The nanobody in this design run covered an almost entirely helical surface of the UPF0305 protein Mpal_0722, from Methanomicrobiales. The patch mixed acidic side chains with an arginine, a histidine and several nonpolar residues, and it included the start of the chain.

Target sequence: MNGSDLLLRIQSDLEEISGYTSRIAVEIPLRSEEPSTIISRLAVYNYQTYLEIRSLSGIAPDFEIDEKRLGQMYSVLAHYLDRYAPGNEDLHCYVTAISIYLTFIAHKPLHPPGSFSEEIQIVRRGSLYYCSGRRKFIRDNPSLCRFCVCQPA

Starting nanobody: QVQLQESGGGLVQAGGSLRLSCAASGRAFEIRGMGWFRQAPGKEREFVAAIRWRGGSTKYVDSVKGRFTISRDNSKNTVYLEMNSLKPEDTAVYYCGAARSYKADLGVEEEYNYWGQGTQVTVSS

This is the structural model for those sequences.
């Protein structure tokens, strides 16, 4: 499959949870006006990514998707979200669609660039991103670090 | 472009147990839910159990509740049907199905996009 096929699927998945995303559209702008926690920073980043996905016409650069790696990321995301956010099917769909988009289409980090947390600092140098937390958190079970575009810092 | 392959069927005595497996290959990442249906000779295909890919919510036909358990293994793109306290009336060909939509009614055969070839389960008295 190519990038456009994947983008259309991501957009279709997000449309199926429109009730959830409508609620997020009200809640997240209110949170972004306050000093943020780690969770709030991630939620704002994910919502900004969601808006970016919504702004696209369903046409992405015509590049081939590594379907084996895509399947692996879907599988690890499911395990990750079951561990760290159990029981919320709409959140699972939302975070999965955004994470797949960031990795395979946008080529952006899974965490917001800059000072995300005390242990995760993400710096862009040219076309590459570097994450100070990668060496530690790639060892977690499960871990999304192997799918993140960031290099070790 | 999803292929489904059932396994684990066979002959078992009443009161026995079997574990069916359904392995998804090809573009398995398209799957949003999976289910088991069964068809006895001369009867229509009927719903047995289903599981959503995200969140893991399950659904069962009343006649199997408490005896059958559906589960999934995300690392293998596989769902299982653990069948305990089997009865002769459970004798059927068991088919695995997969749906592409998060909102599919997994109890409804027409909501499924992909089907396996079936595996025979025979329960003797």
């Amino acid at each position: 499959m190519n990038g456009s096929d994947l983008l259309l699927r991501i957009q279709s998945d997000l449309e199926e949870i429109s009730g959830y995303t409508s609620r997020i559209a009200v809640e997240i702008p209110l949170r972004s006006e306050e000093p943020s926690t780690i969770i709030s920073r991630l939620a704002v980043y994910n919502y900004q990514t969601y808006l970016e996905i919504r702004s696209l016409s369903g046409i992405a650069p015509d590049f081939e998707i590594d379907e084996k790696r895509l399947g692996q990321m879907y599988s690890v995301l499911a395990h990750y979200l079951d561990r760290y956010a159990p029981g919320n099917e709409d959140l699972h769909c939302y975070v999965t669609a955004i994470s797949i988009y960031l990795t395979f289409i946008a080529h952006k980090p899974l965490h917001p660039p800059g000072s995300f947390s005390e242990e995760i600092q993400i710096v862009r140098r040219g076309s590459l991103y570097y994450c100070s937390g990668r060496r530690k958190f790639i060892r977690d079970n499960p871990s999304l670090c192997r799918f993140c575009v960031c290099q070790p810092a | 472009q999803v292929q489904l392959q059932e396994s684990g069927g066979g002959l078992v005595q009443a009161g026995g147990s079997l574990r069916l497996s359904c392995a998804a290959s090809g573009r398995a990442f398209e799957i949003r839910g999976m289910g088991w249906f069964r068809q006895a000779p001369g009867k229509e295909r009927e719903f047995v159990a289903a599981i959503r890919w995200r969140g893991g919510s399950t659904k069962y036909v009343d006649s199997v509740k408490g005896r059958f358990t559906i589960s999934r293994d995300n690392s293998k793109n596989t769902v299982y049907l653990e069948m305990n306290s089997l009865k002769p009336e459970d004798t059927a060909v068991y088919y695995c199905g997969a749906a592409r939509s998060y909102k599919a009614d997994l109890g409804v055969e027409e909501e499924y996009n992909y089907w396996g070839q079936g595996t025979q389960v025979t329960v003797s008295s």

Nothing was measured in a lab: structures and outcomes alike came from computer prediction. Residues are numbered sequentially along each chain, not by an antibody scheme. Every mutation was in the nanobody, and each variant was built from and compared with the best design so far, the incumbent.

R27G with R100S greatly weakened predicted binding. In CDR1, Arg27 had lain against the target's Met1 and formed a salt bridge with Glu67. In CDR3, Arg100 had made a backbone hydrogen bond to the target's Arg9, despite their like charges. The variant could not be docked reliably, so its contacts offered no way to divide the blame.

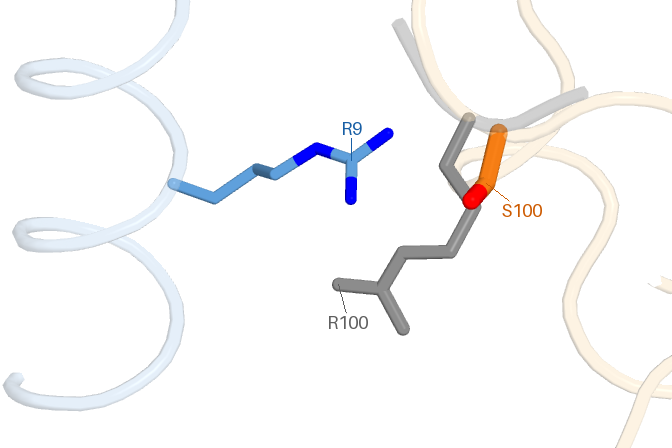
R100S is shown near Arg9, with the old side chain gray, the new one orange and target residues blue. Dashes in these pictures mark polar contacts in a single prediction; the text follows the consensus of the predictions, so the two can differ.

Next came R27H with R52Y, and modelled binding worsened sharply. Histidine is shorter than arginine and mostly uncharged, plausibly a poor partner for the target's Glu67. Arg52, in CDR2, had only grazed the target's Glu89. Again no trustworthy pose emerged.

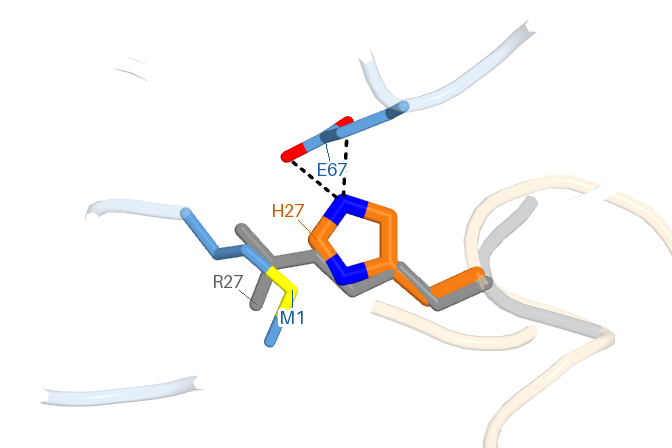
R27H is shown with the target's Met1 and Glu67.

With E30W and Y102W, predicted affinity improved over the incumbent. Glu30 in CDR1 had hardly reached the target's Arg9, whereas Trp30 rested against Met1, Arg9 and Tyr74. In CDR3, Trp102 kept the tyrosine's contacts with the target's Asp13, Glu16 and Cys93 and extended to His92 and Thr96. The broad rings probably buried more surface, though neither could be credited alone. Both were carried forward.

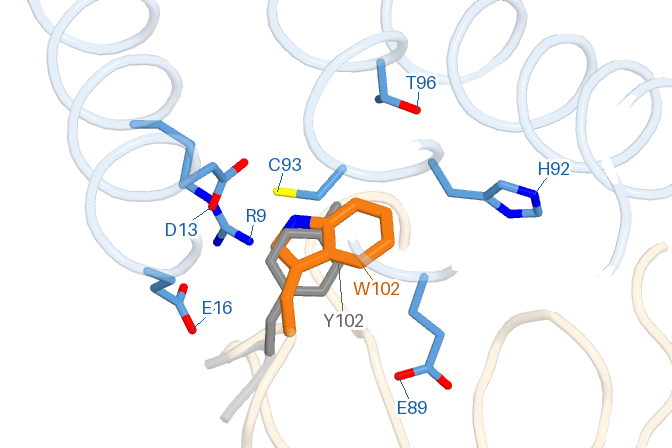
Y102W is shown among target residues including Asp13, Glu16, His92, Cys93 and Thr96.

R100Q with K103Y weakened predicted binding. Gln100 removed the like-charge pairing with the target's Arg9 and added a hydrogen bond to it. Tyr103, in CDR3, traded the lysine's salt bridge with the target's Asp90 for hydrogen bonds there and packing against Ile17 and Glu89. The lost charge pair may have outweighed these gains; a busier interface is not necessarily a better one.

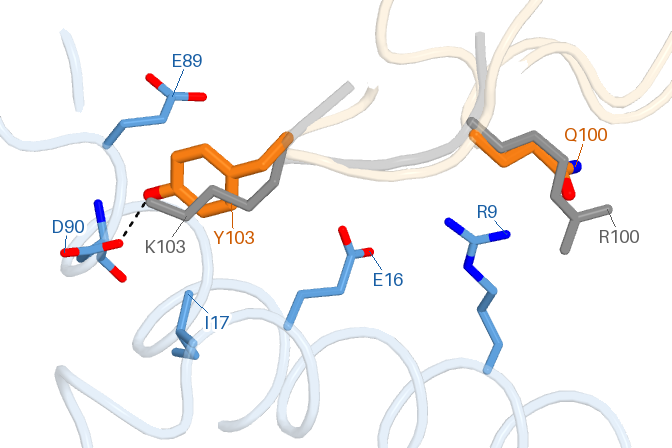
K103Y and R100Q are shown with the target's Arg9, Glu16, Ile17, Glu89 and Asp90.

When G55A and R100K were paired, computed binding held about level. Gly55 in CDR2 had just brushed the target's Asp82, and alanine touched Glu89 instead. Lys100 reproduced both the backbone hydrogen bond to the target's Arg9 and the like-charge pairing. The incumbent stayed.

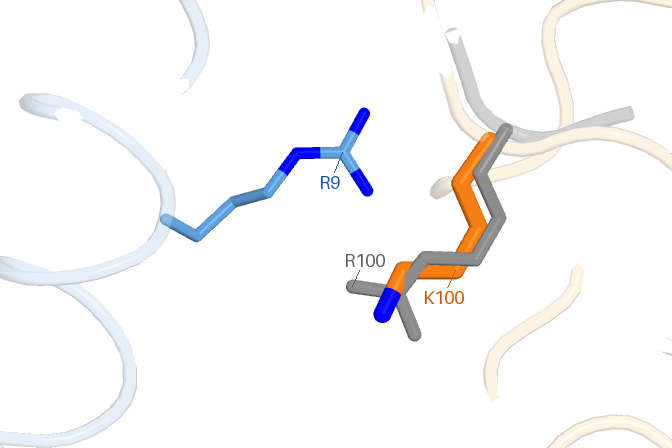
R100K is shown beside the target's Arg9.

For G55K, predicted affinity fell below the incumbent's. Lysine formed a salt bridge with the target's Asp90, but the whole pose shifted. Other salt bridges appeared, while the binder's Arg27, Trp30 and Arg54 lost their packing against the target's Met1, Tyr74 and Ala78, respectively. The new charge pairs apparently did not repay that loss of fit.

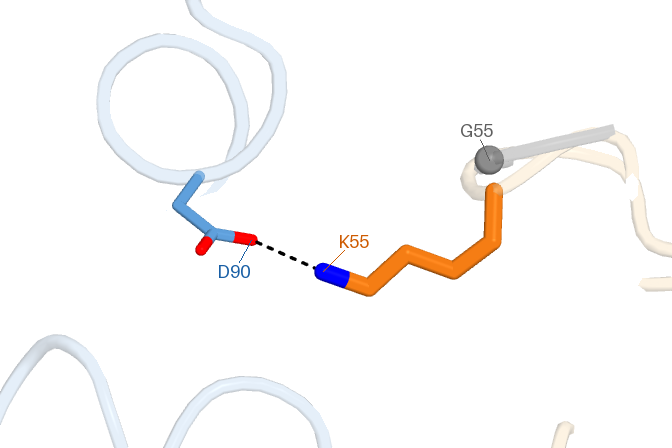
G55K is shown with the target's Asp90, the old binder laid onto the new pose.

A104G left predicted binding essentially unchanged and was not kept. This CDR3 alanine had no lasting contact with the target, and glycine only skimmed the target's Glu16, so the methyl group seemed to matter little.

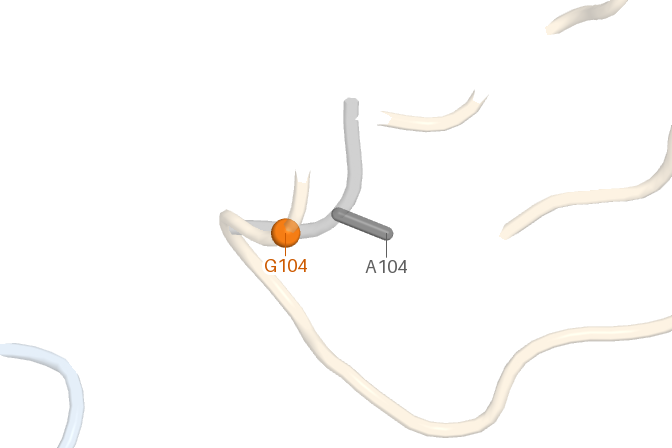
A104G is shown with no target residue close enough to draw.

R54T and R100V came together, and modelled binding improved. In CDR2, Thr54 still lay against the target's His92, though without the arginine's hydrogen bond there or its contact with Ala78. Val100 kept the backbone hydrogen bond to the target's Arg9 and put a nonpolar group beside it in place of a positive charge. Relief of repulsion may have helped, but Gln100 had also offered that, in a losing variant. Both mutations entered the incumbent.

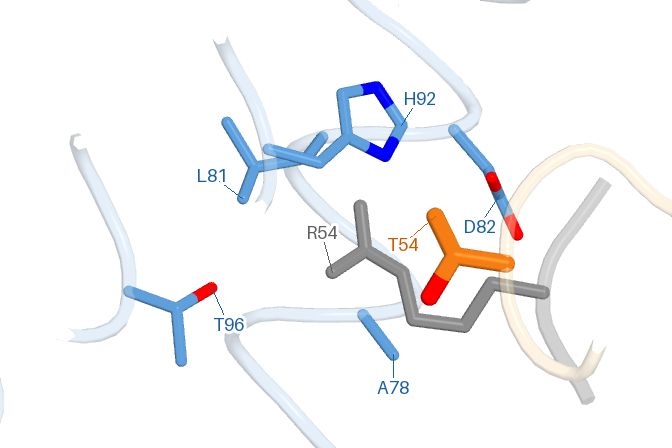
R54T is shown among the target's Ala78, Leu81, Asp82, His92 and Thr96.

With V100S, the incumbent's predicted affinity was roughly retained, and valine stayed. Serine gave up the packing against the target's Arg9 but preserved the backbone hydrogen bond, suggesting that the main chain mattered most here. This tolerance also pointed to R27G as the likelier cause of the first variant's collapse, although the background had since changed.

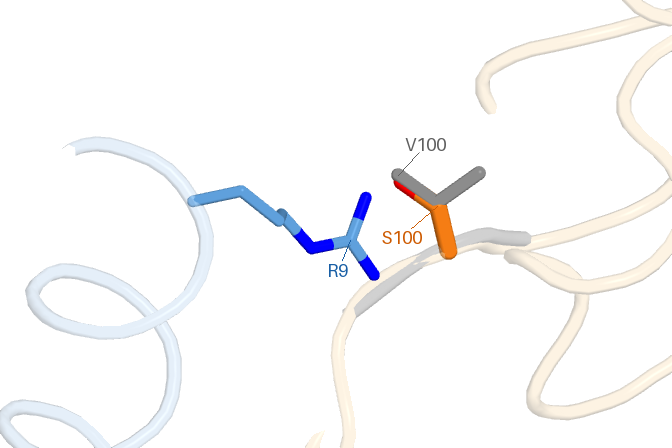
V100S is shown next to the target's Arg9.

F29Y with R32F, both in CDR1, weakened predicted binding severely. Phe29 had nestled among the target's Met1, Leu70, Gly71 and Tyr74; tyrosine kept those neighbours and added a hydrogen bond to Glu67. Phe32 removed a like charge near the target's Arg9 but found no stable partner. These seemingly harmless changes in contact did not explain the loss.

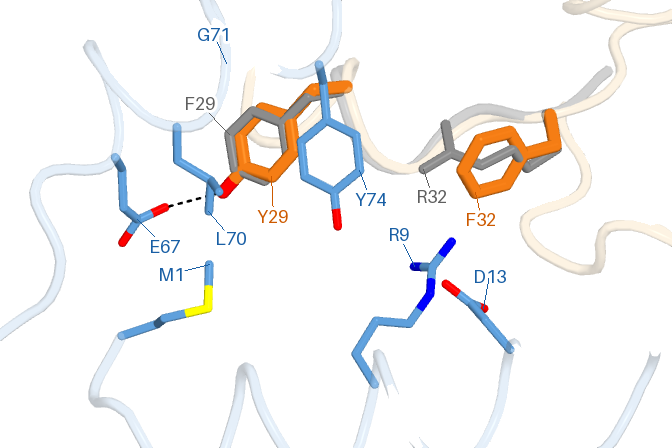
F29Y and R32F are shown with target residues including Met1, Arg9, Glu67, Leu70 and Tyr74.

R27L was then combined with F29Y, and computed binding worsened greatly. Leu27 lost the target's Met1 and the salt bridge with Glu67, which it now scarcely reached. Tyr29 sat as before. Its presence in both of these variants hinted that a hydroxyl was costly in that largely nonpolar spot, but the missing salt bridge could also account for this result.

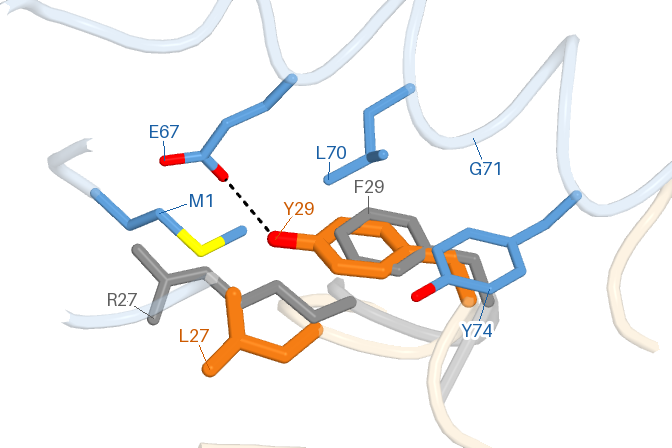
F29Y and R27L are shown with the target's Met1, Glu67, Leu70, Gly71 and Tyr74.

For R27A with F29L, predicted affinity dropped far below the incumbent's. Ala27 made no consistent contact. Leu29 touched the target's Glu67 and Leu70 but no longer Met1, Gly71 or Tyr74. Leucine is hydrophobic too, yet it probably could not cover that surface as a flat ring did.

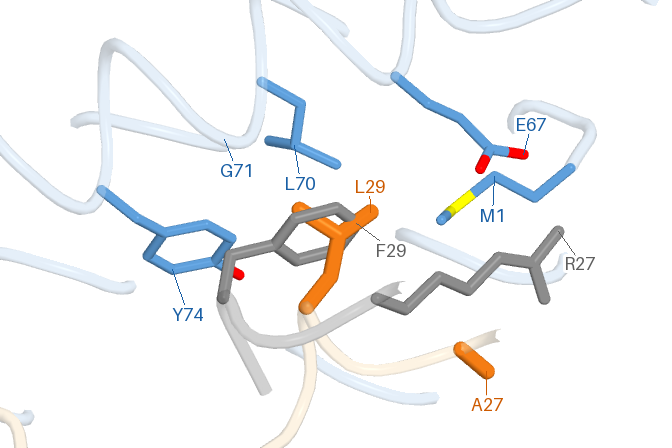
F29L and R27A are shown with the target's Met1, Glu67, Leu70, Gly71 and Tyr74.

W30D with W102F weakened predicted binding. Asp30 exchanged broad packing against the target's Met1, Arg9 and Tyr74 for a salt bridge with Arg9. Phe102 left the target's Asp13, His92 and Thr96 and leaned toward Ile17 and Glu89. It also lacked the ring NH that presumably let tryptophan hydrogen-bond to Asp13. The result supported the tryptophans as a pair without separating them.

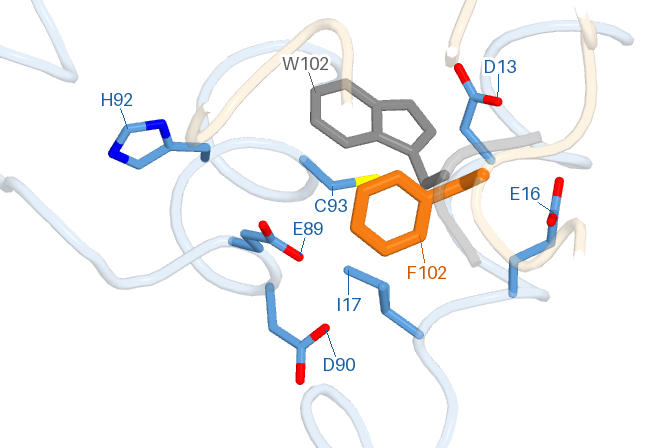
W102F is shown among target residues including Asp13, Glu16, Ile17, Glu89, His92 and Cys93.

When F29L was joined by T54I, modelled binding worsened markedly. Leu29 again missed the target's Met1, Gly71 and Tyr74, while Ile54 touched Ala78 instead of His92. The binder's Arg27, although not mutated, lost the target's Met1 and Glu67, so the ring at position 29 may have helped to position it.

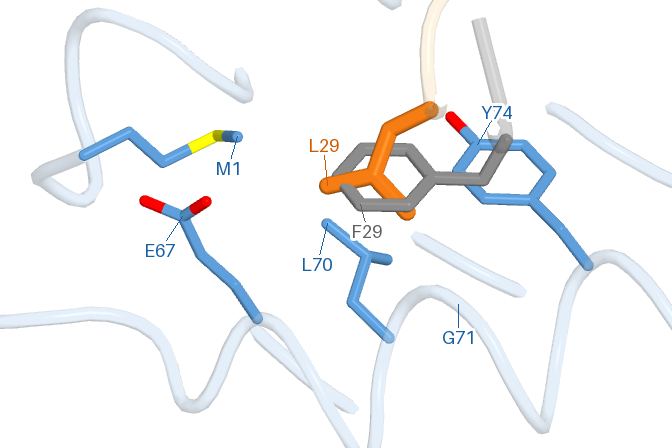
F29L is shown with the target's Met1, Glu67, Leu70, Gly71 and Tyr74.

With F29N and K103F, predicted affinity was greatly diminished, and no dependable pose was found. A small polar side chain replaced the ring beside the target's Leu70 and Tyr74, and an uncharged ring replaced the lysine paired with its Asp90. Either could have been damaging.

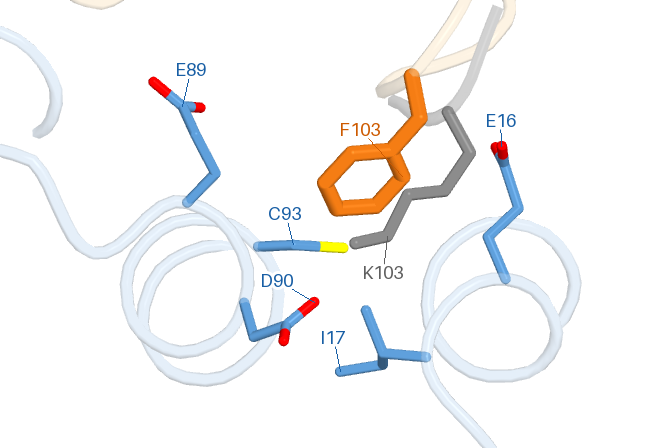
K103F is shown with the target's Glu16, Ile17, Glu89, Asp90 and Cys93.

R27Y with W102F greatly weakened predicted binding. Tyr27 still reached the target's Met1 and Glu67, but with a hydrogen bond instead of a salt bridge. Phe102 lost the target's His92 and Thr96 and the hydrogen bond to Asp13. The binder's Val100 and Lys103 also lost their backbone hydrogen bonds, suggesting a looser CDR3. This fall exceeded that of the earlier W102F variant, casting further suspicion on replacing Arg27.

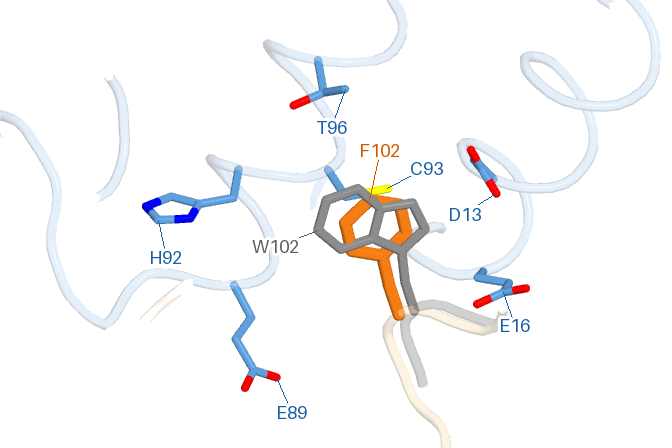
W102F is shown among the target's Asp13, Glu16, Glu89, His92, Cys93 and Thr96.

T54L was tried alone, and computed binding worsened. Like isoleucine, leucine touched the target's Ala78 and abandoned His92. Arginine and threonine had both reached that histidine, so a side chain able to hydrogen-bond seemed better suited than a purely nonpolar one.

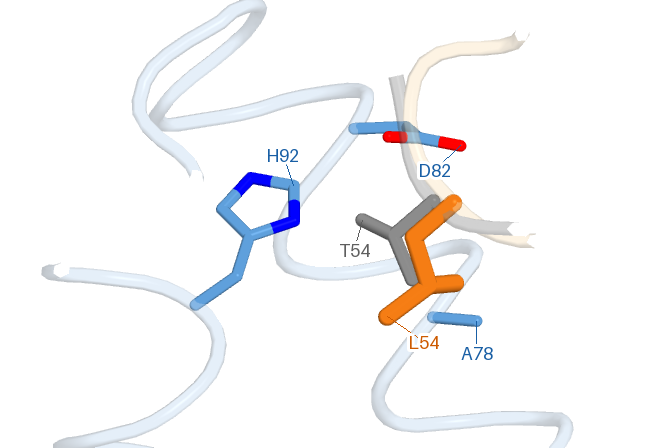
T54L is shown with the target's Ala78, Asp82 and His92.

For G107A, predicted affinity rose above the incumbent's, and the mutation was kept. Neither residue at this CDR3 position made steady contact with the target. Elsewhere, the binder's Arg32 and Trp53 settled against the target's Tyr74, and Phe29 regained Glu67. Alanine restricts the backbone more than glycine and may have steadied the loops, though the contacts could not establish that.

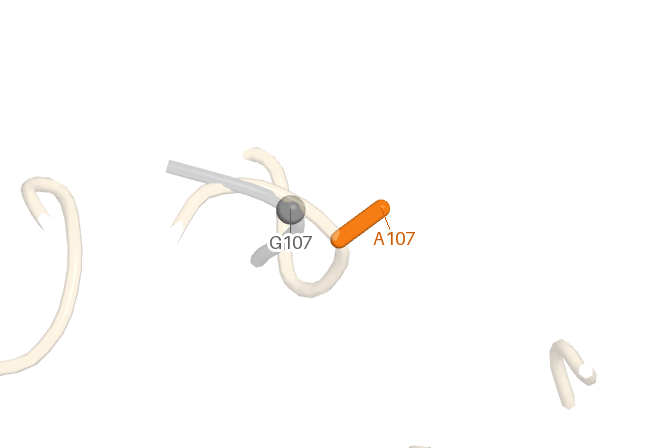
G107A is shown with no target residue near enough to draw.

That variant was the best overall. It carried E30W, R54T, R100V, Y102W and G107A, had a confidently modelled interface, and was predicted to bind far better than the start.

Final nanobody: QVQLQESGGGLVQAGGSLRLSCAASGRAFWIRGMGWFRQAPGKEREFVAAIRWTGGSTKYVDSVKGRFTISRDNSKNTVYLEMNSLKPEDTAVYYCGAAVSWKADLAVEEEYNYWGQGTQVTVSS

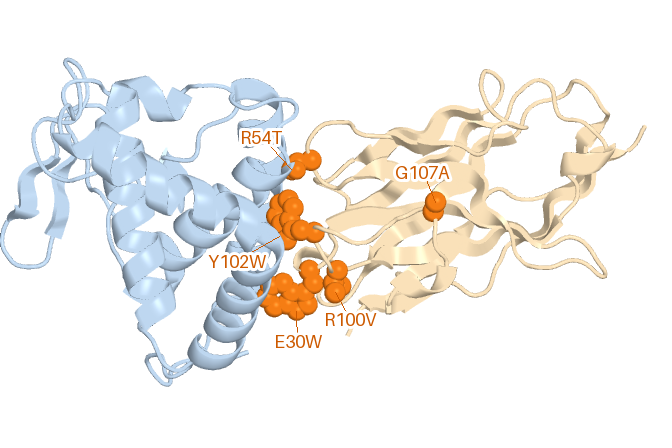
The whole final complex is shown with the target pale blue, the binder pale orange and the side chains that differ from the start as orange spheres.

For this target, the predictions favor a CDR1 with Arg27 paired to the target's Glu67, Phe29 against its Met1, Leu70, Gly71 and Tyr74, and Trp30 spanning its Met1, Leu6, Arg9 and Tyr74. In CDR3, they favor Trp102 across the target's Asp13, His92, Cys93 and Thr96, Lys103 paired with its Asp90, and alanine over glycine at 107. These preferences, apart from the last, rest on combined mutations. Position 100 appears to need mainly its backbone hydrogen bond to the target's Arg9, with valine or serine serving about equally. In CDR2, a small polar residue at 54 suits the target's His92, and glycine or alanine fits at 55.

The predictions argue against replacing Arg27 or Phe29, since every variant that did so fared far worse. They also disfavor bulky aliphatic residues at 54, lysine at 55, and trading broad aromatic packing for a new salt bridge.